Target: DUF4352 domain-containing protein from Paludibaculum

Target sequence: MKWWLLAFITLASLFLCAAQDQRKQKGALLNVVECKAVRHEDSILLDAKLRNDGEDTIKNVVLTIYFVGPGKKVVATRKTDIDATDIEPGGEAEISLETPFPARTIALRFETRTRMERWIDLKNDGPFPIE

Starting minibinder sequence: PNYNDMSIEELARYAYRLYEEQGPDAEETVRAYDRLKDDLERAAGGEGREDEFYDYEKDPEEIEAFFERLRRLL

This is the structural model for those sequences.
């Protein structure tokens, strides 16, 4: 067996064992209830609102932004923490940020997880056109 | 697809199939790639990232290089 294959199998086995942890935040569901993305020269001004439609309090949310171009091609991604304040069931969190405008971007799509690896289902995740 | 129900191995094989079928910049490929990278970093003991921006038009080889390395290991 070539040492490259043995090394990868060893590393993959270690990662697979460590990754048997639950990746999904149980009872967690977020909903993008408002989104306004406006191009300003070389920037996008993003204002959005997330509502906790799930059963559990959600904390340490990390937002992934996919910058979508023509033909459903992703031209860029950005990850950012939303805030440290807990989002209780039925509660809302606001996102207000300025980000560089990647060339050929026509819409945004979102994804959410907790900071420490728990994926959060997201309703109404886009695409949101840039106006 | 519900990526949260996949093991790292299942996600890697699924992501590679997306790469082969739709290319490195298709929305589904990039989403699967991003999740796979996160899972691998966490499995290696890494912490989450606070703020991260990648412009694939300025660095178009990043995703492709990742999947070509992954191909040799699958």
């Amino acid at each position: 067996m070539k040492w490259w294959l043995l090394a990868f199998i060893t590393l993959a086995s270690l990662f697979l064992c460590a990754a048997q942890d639950q990746r999904k935040q149980k009872g967690a569901l977020l909903n993008v209830v408002e989104c306004k993305a406006v191009r300003h020269e070389d920037s996008i001004l993003l204002d959005a609102k997330l509502r906790n439609d799930g059963e559990d309090t959600i904390k340490n949310v990390v937002l992934t932004i996919y910058f979508v171009g023509p033909g459903k091609k992703v031209v860029a991604t950005r990850k950012t923490d939303i805030d440290a304040t807990d989002i209780e069931p039925g509660g809302e969190a606001e996102i207000s940020l300025e980000t560089p405008f990647p060339a050929r971007t026509i819409a945004l799509r979102f994804e959410t997880r907790t900071r420490m690896e728990r994926w959060i289902d997201l309703k109404n995740d886009g695409p949101f056109p840039i106006e | 697809p519900n990526y949260n129900d996949m093991s790292i191995e299942e996600l890697a094989r699924y992501a590679y199939r997306l790469y082969e079928e739709q290319g490195p910049d298709a929305e589904e490929t990039v989403r699967a790639y991003d999740r796979l990278k996160d899972d691998l970093e966490r499995a290696a003991g890494g912490e989450g990232r606070e703020d991260e921006f990648y412009d694939y038009e300025k660095d178009p080889e990043e995703i492709e290089a990742f999947f070509e390395r992954l191909r040799r290991l699958l």

All structures and effects were predicted computationally, and none was measured in the laboratory.

## Mutant 1

The binder mutations p.Val30Leu + p.Asp39Val were predicted to weaken binding greatly, and no reliable complex emerged. In binder helix 2, Val30 had rested against target Tyr66 and Val74, while Asp39 only grazed target Arg23. Leucine may have been too bulky, although the two mutations were not separated.

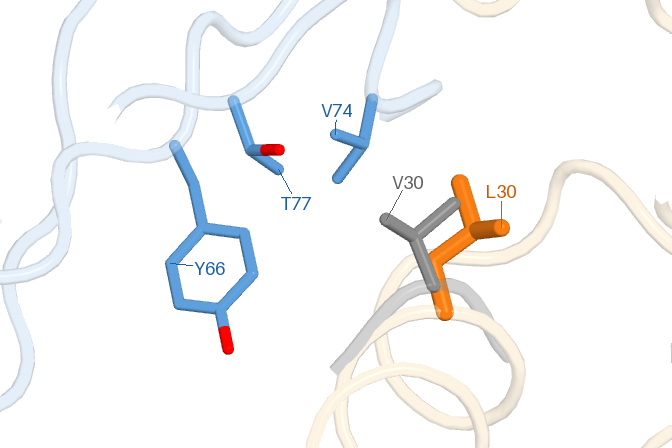
p.Val30Leu beside target Tyr66, Val74 and Thr77, with the old side chain gray, the new one orange and target residues blue. Throughout, dashed lines are the polar contacts of just the one model drawn; the text follows the consensus of the predictions, so the two can differ.

## Mutant 2

In silico, p.Glu27Trp + p.Arg42Tyr greatly underperformed the template, still the starting design, and could not be placed reliably. Both helix 2 residues had formed salt bridges, Glu27 with target Arg109 and Arg42 with target Glu117. Uncharged aromatic rings could supply neither.

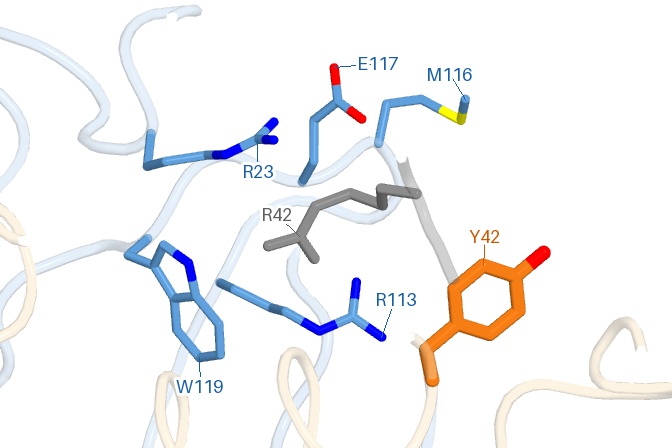
p.Arg42Tyr overlaid on the template pose, near target Arg113, Met116 and Glu117.

## Mutant 3

The pair p.Tyr54Lys + p.Leu70Phe was predicted to be harmful and left the binding mode uncertain. Tyr54, on the binder strand, had bonded to target Thr77 through the backbone, and Leu70 in helix 3 scarcely reached target Phe8. These contacts did not explain the loss.

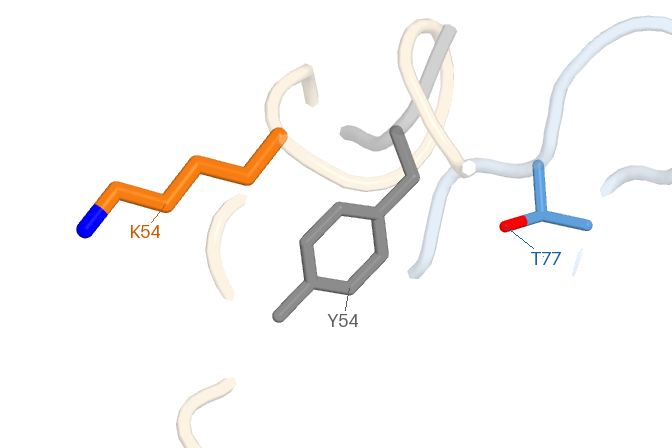
p.Tyr54Lys overlaid on the template pose, beside target Thr77.

## Mutant 4

With p.Lys37Arg + p.Glu50Arg, the binder was predicted to bind more tightly, and it became the template. Loop residue Glu50 had paired with target Arg115 but lay near the like-charged target Asp81. Arg50 reversed this arrangement, bridging to Asp81 and packing against target Val62 and Arg115, which may have suited this mixed-charge patch better. Binder Arg49 also gained contacts with target Lys79 and Arg113. Position 37 in helix 2 made no stable contact either way.

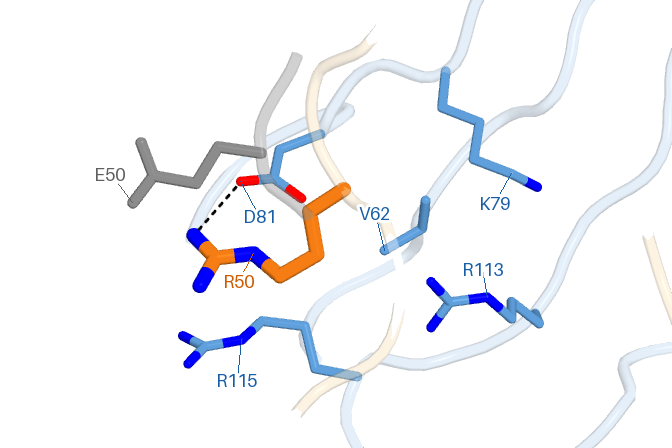
p.Glu50Arg among target Val62, Asp81 and Arg115.

## Mutant 5

Introducing p.Arg31Glu + p.Arg49Leu was predicted to be highly deleterious, with no dependable pose. Arg31 in helix 2 had bridged to target Glu111 and Asp125, which would probably repel glutamate. Loop residue Arg49 had lain against target Lys79, so its replacement may also have contributed.

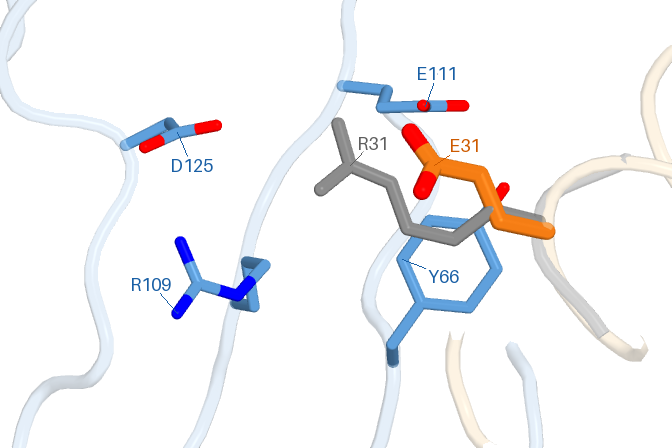
p.Arg31Glu overlaid on the template pose, near target Tyr66, Glu111 and Asp125.

## Mutant 6

Binding was predicted to be much weaker with p.Asn4Leu + p.Glu52Arg. Leu4 preserved the loop's packing against target Lys24 and Trp119, but Arg52 lost the strand's backbone hydrogen bond to target Lys79. The binder shifted, and its Asp34 also lost a salt bridge to Lys79. Added positive charge near that lysine was a plausible cause.

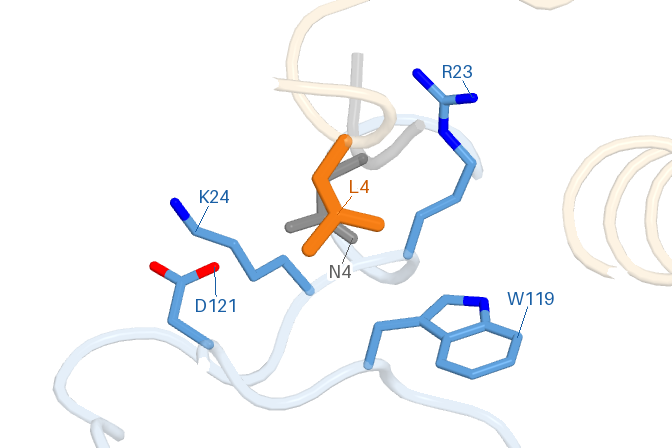
p.Asn4Leu beside target Lys24, Trp119 and Asp121.

## Mutant 7

The combination p.Glu27Asp + p.Phe53Tyr underperformed badly in silico. The shorter Asp27 kept its salt bridge to target Arg109 but no longer packed against it. On the strand, Tyr53 retained target Ala76 and Pro102 while losing Phe67, Arg78 and Pro100, suggesting that this largely nonpolar site accommodated a hydroxyl poorly.

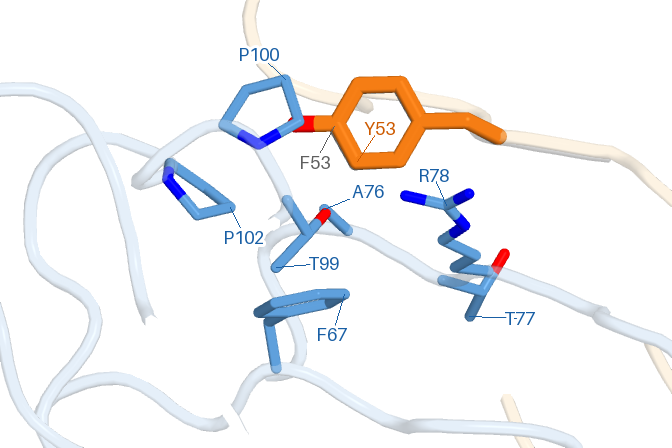
p.Phe53Tyr among target Phe67, Ala76, Arg78 and Pro102.

## Mutant 8

Together, p.Ala26Glu + p.Glu27Ala were predicted to be very harmful. Loop residue Glu26 gained a salt bridge to target Lys73, but Ala27 lost the side-chain contacts with target Val74 and Arg109. An acid one position earlier apparently could not substitute.

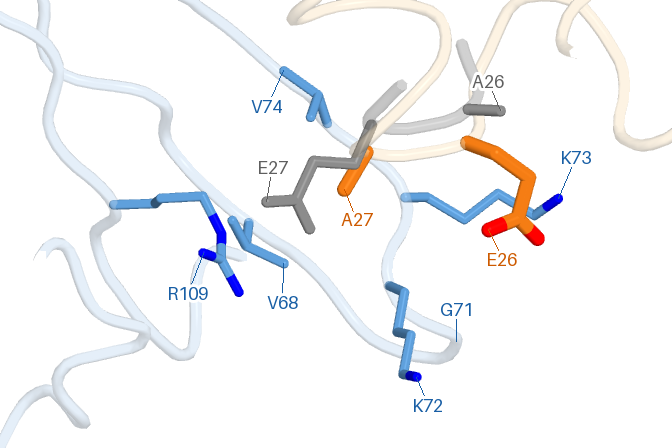
p.Ala26Glu + p.Glu27Ala near target Lys73, Val74 and Arg109.

## Mutant 9

The predicted effect of p.Asp25Trp + p.Gly46His was neutral, and the template was retained. Trp25 gave up the loop's salt bridge to target Lys73 but kept its backbone bond to target Val74, suggesting that the bridge was dispensable here. Loop position 46 had no persistent contact before or after.

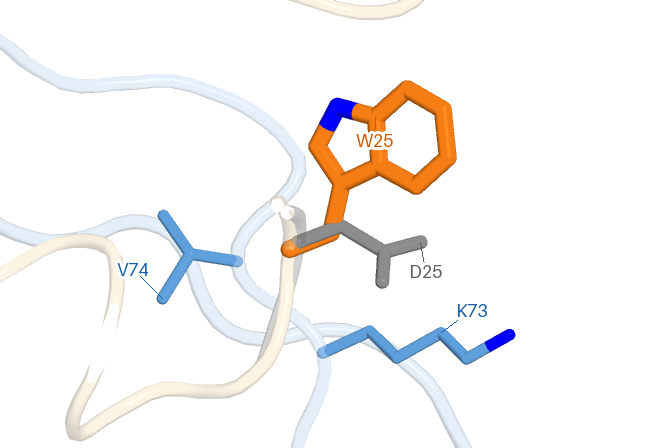
p.Asp25Trp beside target Lys73 and Val74.

## Mutant 10

A binder carrying p.Asp25Tyr + p.Glu57Ile was predicted to bind far more weakly, and its placement was unresolved. Loop residues Asp25 and Glu57 had bridged to target Lys73 and Arg104, respectively. The earlier tolerance of Trp25 pointed tentatively to position 57.

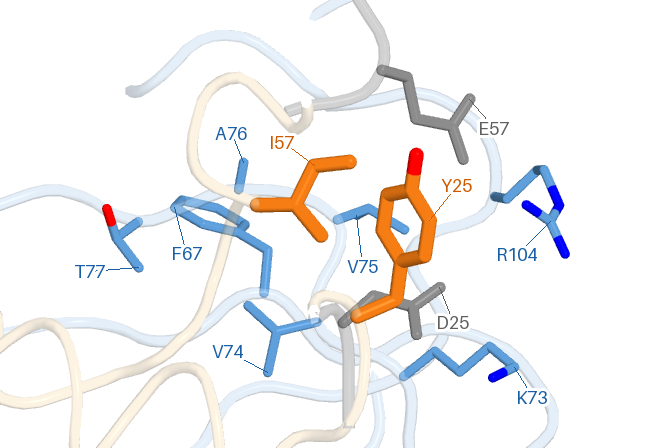
p.Asp25Tyr + p.Glu57Ile overlaid on the template pose, near target Lys73, Val75 and Arg104.

## Mutant 11

The mutant p.Tyr33Arg + p.Arg42Trp outperformed the template in silico and replaced it. Trp42 kept the packing against target Glu117 and, despite losing a hydrogen bond to target Gln22, may have relieved repulsion from target Arg113. Binder Asp39 gained a salt bridge to target Arg23. Position 33, also in helix 2, had no steady partner in either form.

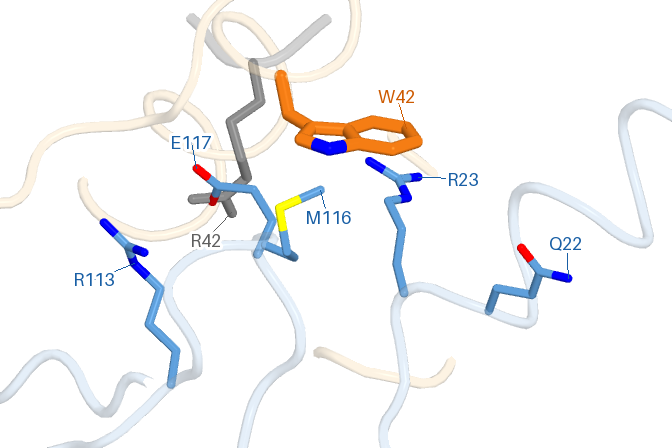
p.Arg42Trp near target Gln22, Arg113 and Glu117.

## Mutant 12

The mutations p.Arg49Tyr + p.Asp55Gly were predicted to be strongly deleterious and yielded no credible complex. Arg49 had packed against target Lys79 and made a backbone hydrogen bond to target Arg113. Asp55 only brushed the target, but glycine may have loosened the binder strand.

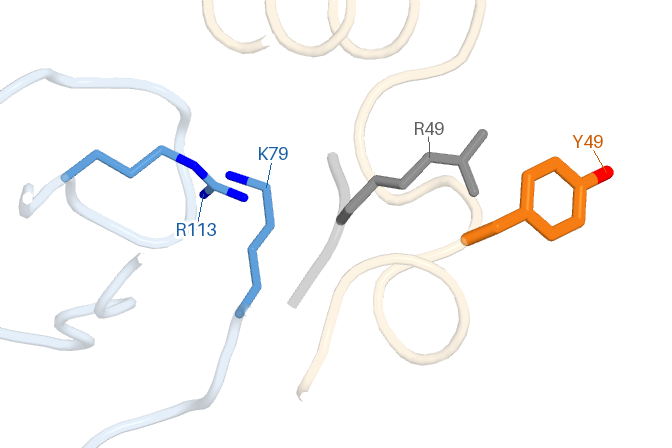
p.Arg49Tyr overlaid on the template pose, beside target Lys79 and Arg113.

## Mutant 13

Weaker binding was predicted for p.Ala26Glu + p.Gly48Arg. Neither new side chain engaged the target appreciably. However, binder Arg49 lost target Lys79 and Arg113, and binder Arg50 lost its bridge to target Asp81, suggesting that a large residue at 48 disturbed the loop.

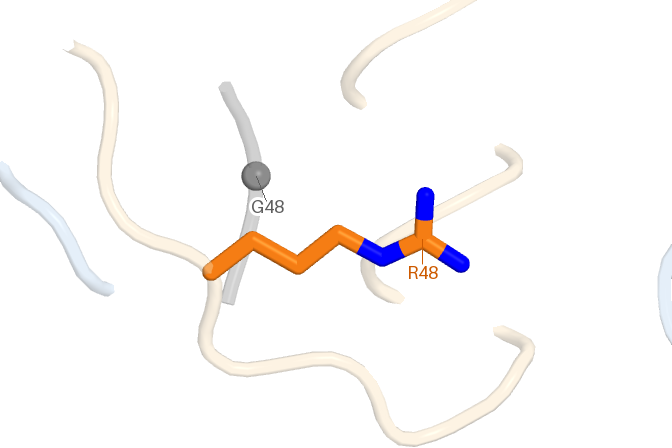
p.Gly48Arg with the template overlaid on the new pose and no target residue near enough to show.

## Mutant 14

The pair p.Glu27Lys + p.Glu47Met was predicted to weaken binding sharply. Lys27 put a positive charge beside target Arg109, probably turning attraction into repulsion. Loop residue Met47 reached target Met116, but the binder moved and its Arg49 lost target Lys79 and Arg113.

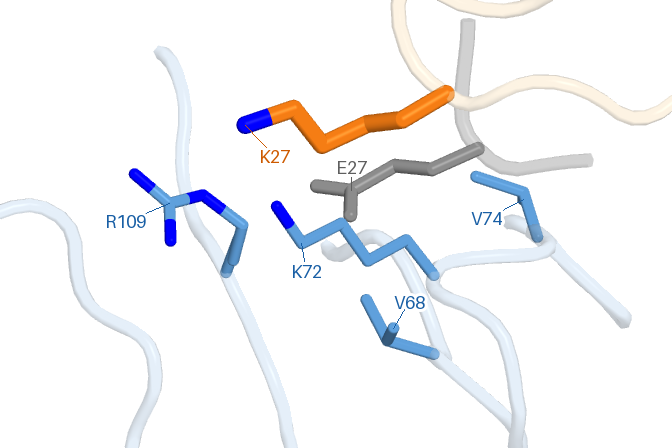
p.Glu27Lys near target Lys72, Val74 and Arg109.

## Mutant 15

In silico, p.Arg49Lys + p.Glu57Leu underperformed by a wide margin, without a trustworthy pose. Lysine conserved the charge of Arg49, which had contacted target Lys79 and Arg113. Glu57 only skimmed target Val75, Ala103 and Arg104 in this template, so the contacts offered no clear explanation.

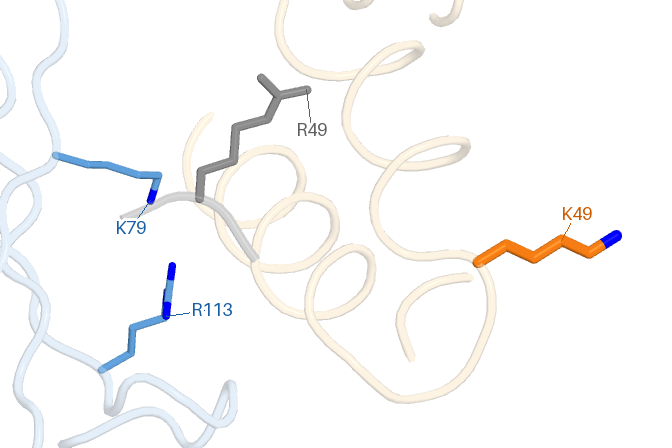
p.Arg49Lys overlaid on the template pose, beside target Lys79 and Arg113.

## Mutant 16

The combination p.Gly48Ser + p.Tyr56Met was predicted to be beneficial and was carried forward. Where glycine had made little contact, Ser48 hydrogen-bonded to target Arg113, Glu117 and the Arg115 backbone. Loop residue Met56 kept the backbone bond to target Val75 and lay against target Val74 and Val75. Binder Asn4, Asp34 and Asp39 also gained hydrogen bonds to target Asp121, Tyr66 and Trp119, respectively. Either the small hydroxyl or the flexible nonpolar chain could have helped.

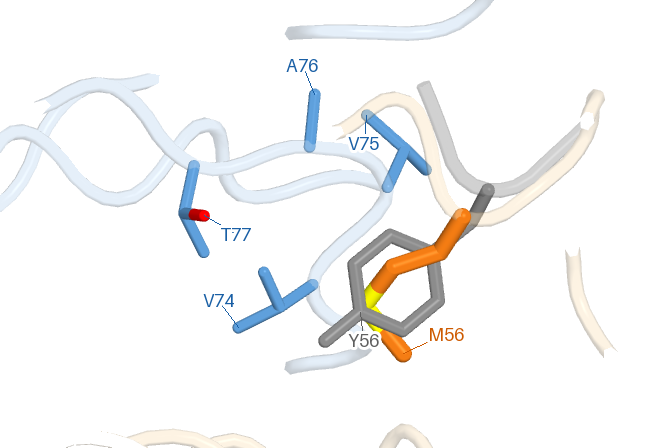
p.Tyr56Met along target Val74, Val75, Ala76 and Thr77.

## Mutant 17

With p.Arg35Lys + p.Met56Glu, the binder was predicted to bind more weakly. Lys35 in helix 2 preserved contacts with target Glu111 and Trp119, and Glu56 added a hydrogen bond to target Thr77. However, the bonds just gained by binder Asn4, Asp34 and Asp39 disappeared, which may have outweighed that addition.

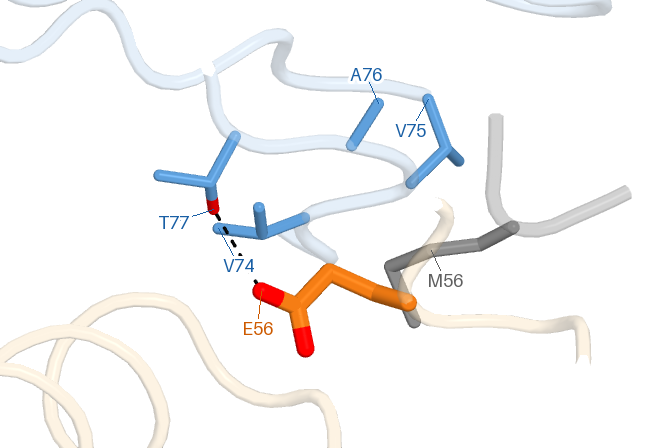
p.Met56Glu along target Val74, Val75, Ala76 and Thr77.

## Mutant 18

The mutations p.Arg50Glu + p.Met56Glu were predicted to be severely harmful. Glu50 regained its bridge to target Arg115 but again faced target Asp81, and binder Arg49 lost its packing against target Lys79. Glu56 made the same contacts as in mutant 17, so the larger loss plausibly reflected position 50.

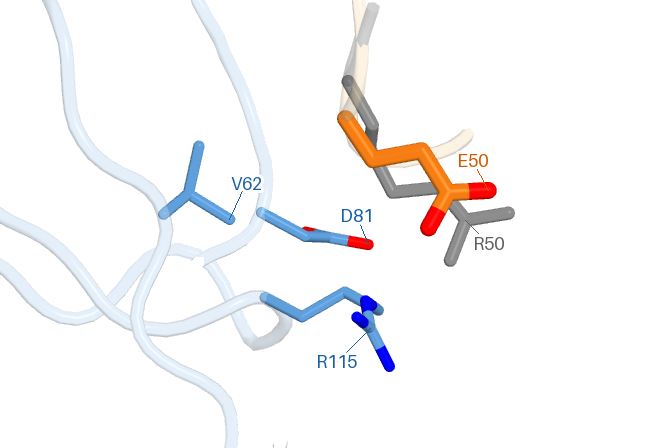
p.Arg50Glu among target Val62, Asp81 and Arg115.

## Final design

The best design, mutant 16, carried p.Tyr33Arg + p.Lys37Arg + p.Arg42Trp + p.Gly48Ser + p.Glu50Arg + p.Tyr56Met. It far outperformed the starting design in silico, with a confidently predicted interface.

Final sequence: PNYNDMSIEELARYAYRLYEEQGPDAEETVRARDRLRDDLEWAAGGESRRDEFYDMEKDPEEIEAFFERLRRLL

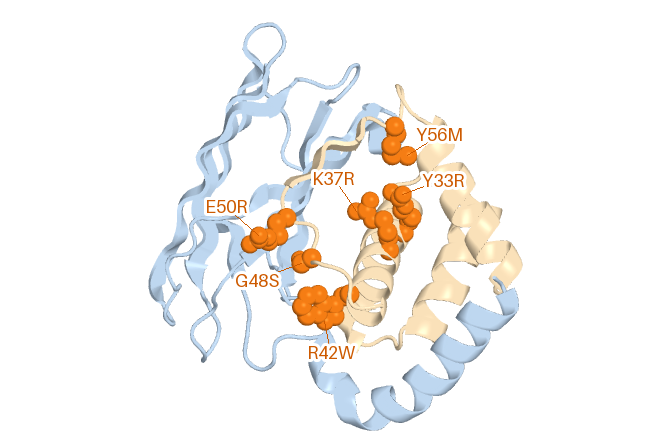
The final complex, with the target pale blue, the binder pale orange and mutated side chains as orange spheres.

## What the predictions favored

The predictions favored a binder whose segment from 50 to 56 paired through its backbone with target Val75 to Asp81, with Phe53 against target Phe67 and Pro102. Helix 2 supplied complementary charges: Glu27 for target Arg109, Arg31 and Arg35 for target Asp125 and Glu111, and Asp34 and Asp38 for target Lys79. Compact Val30 lay against target Tyr66 and Val74.

Gains accompanied tryptophan at binder position 42, serine at 48, arginine at 50 and methionine at 56, although mutations always came in pairs and individual credit remained an inference. On the same terms, the predictions disfavored replacing binder Glu27, Arg49 or Glu57, reversing the charge at 31 or 52, enlarging Val30, adding a hydroxyl to Phe53, and placing arginine at 48 or glutamate at 50 or 56.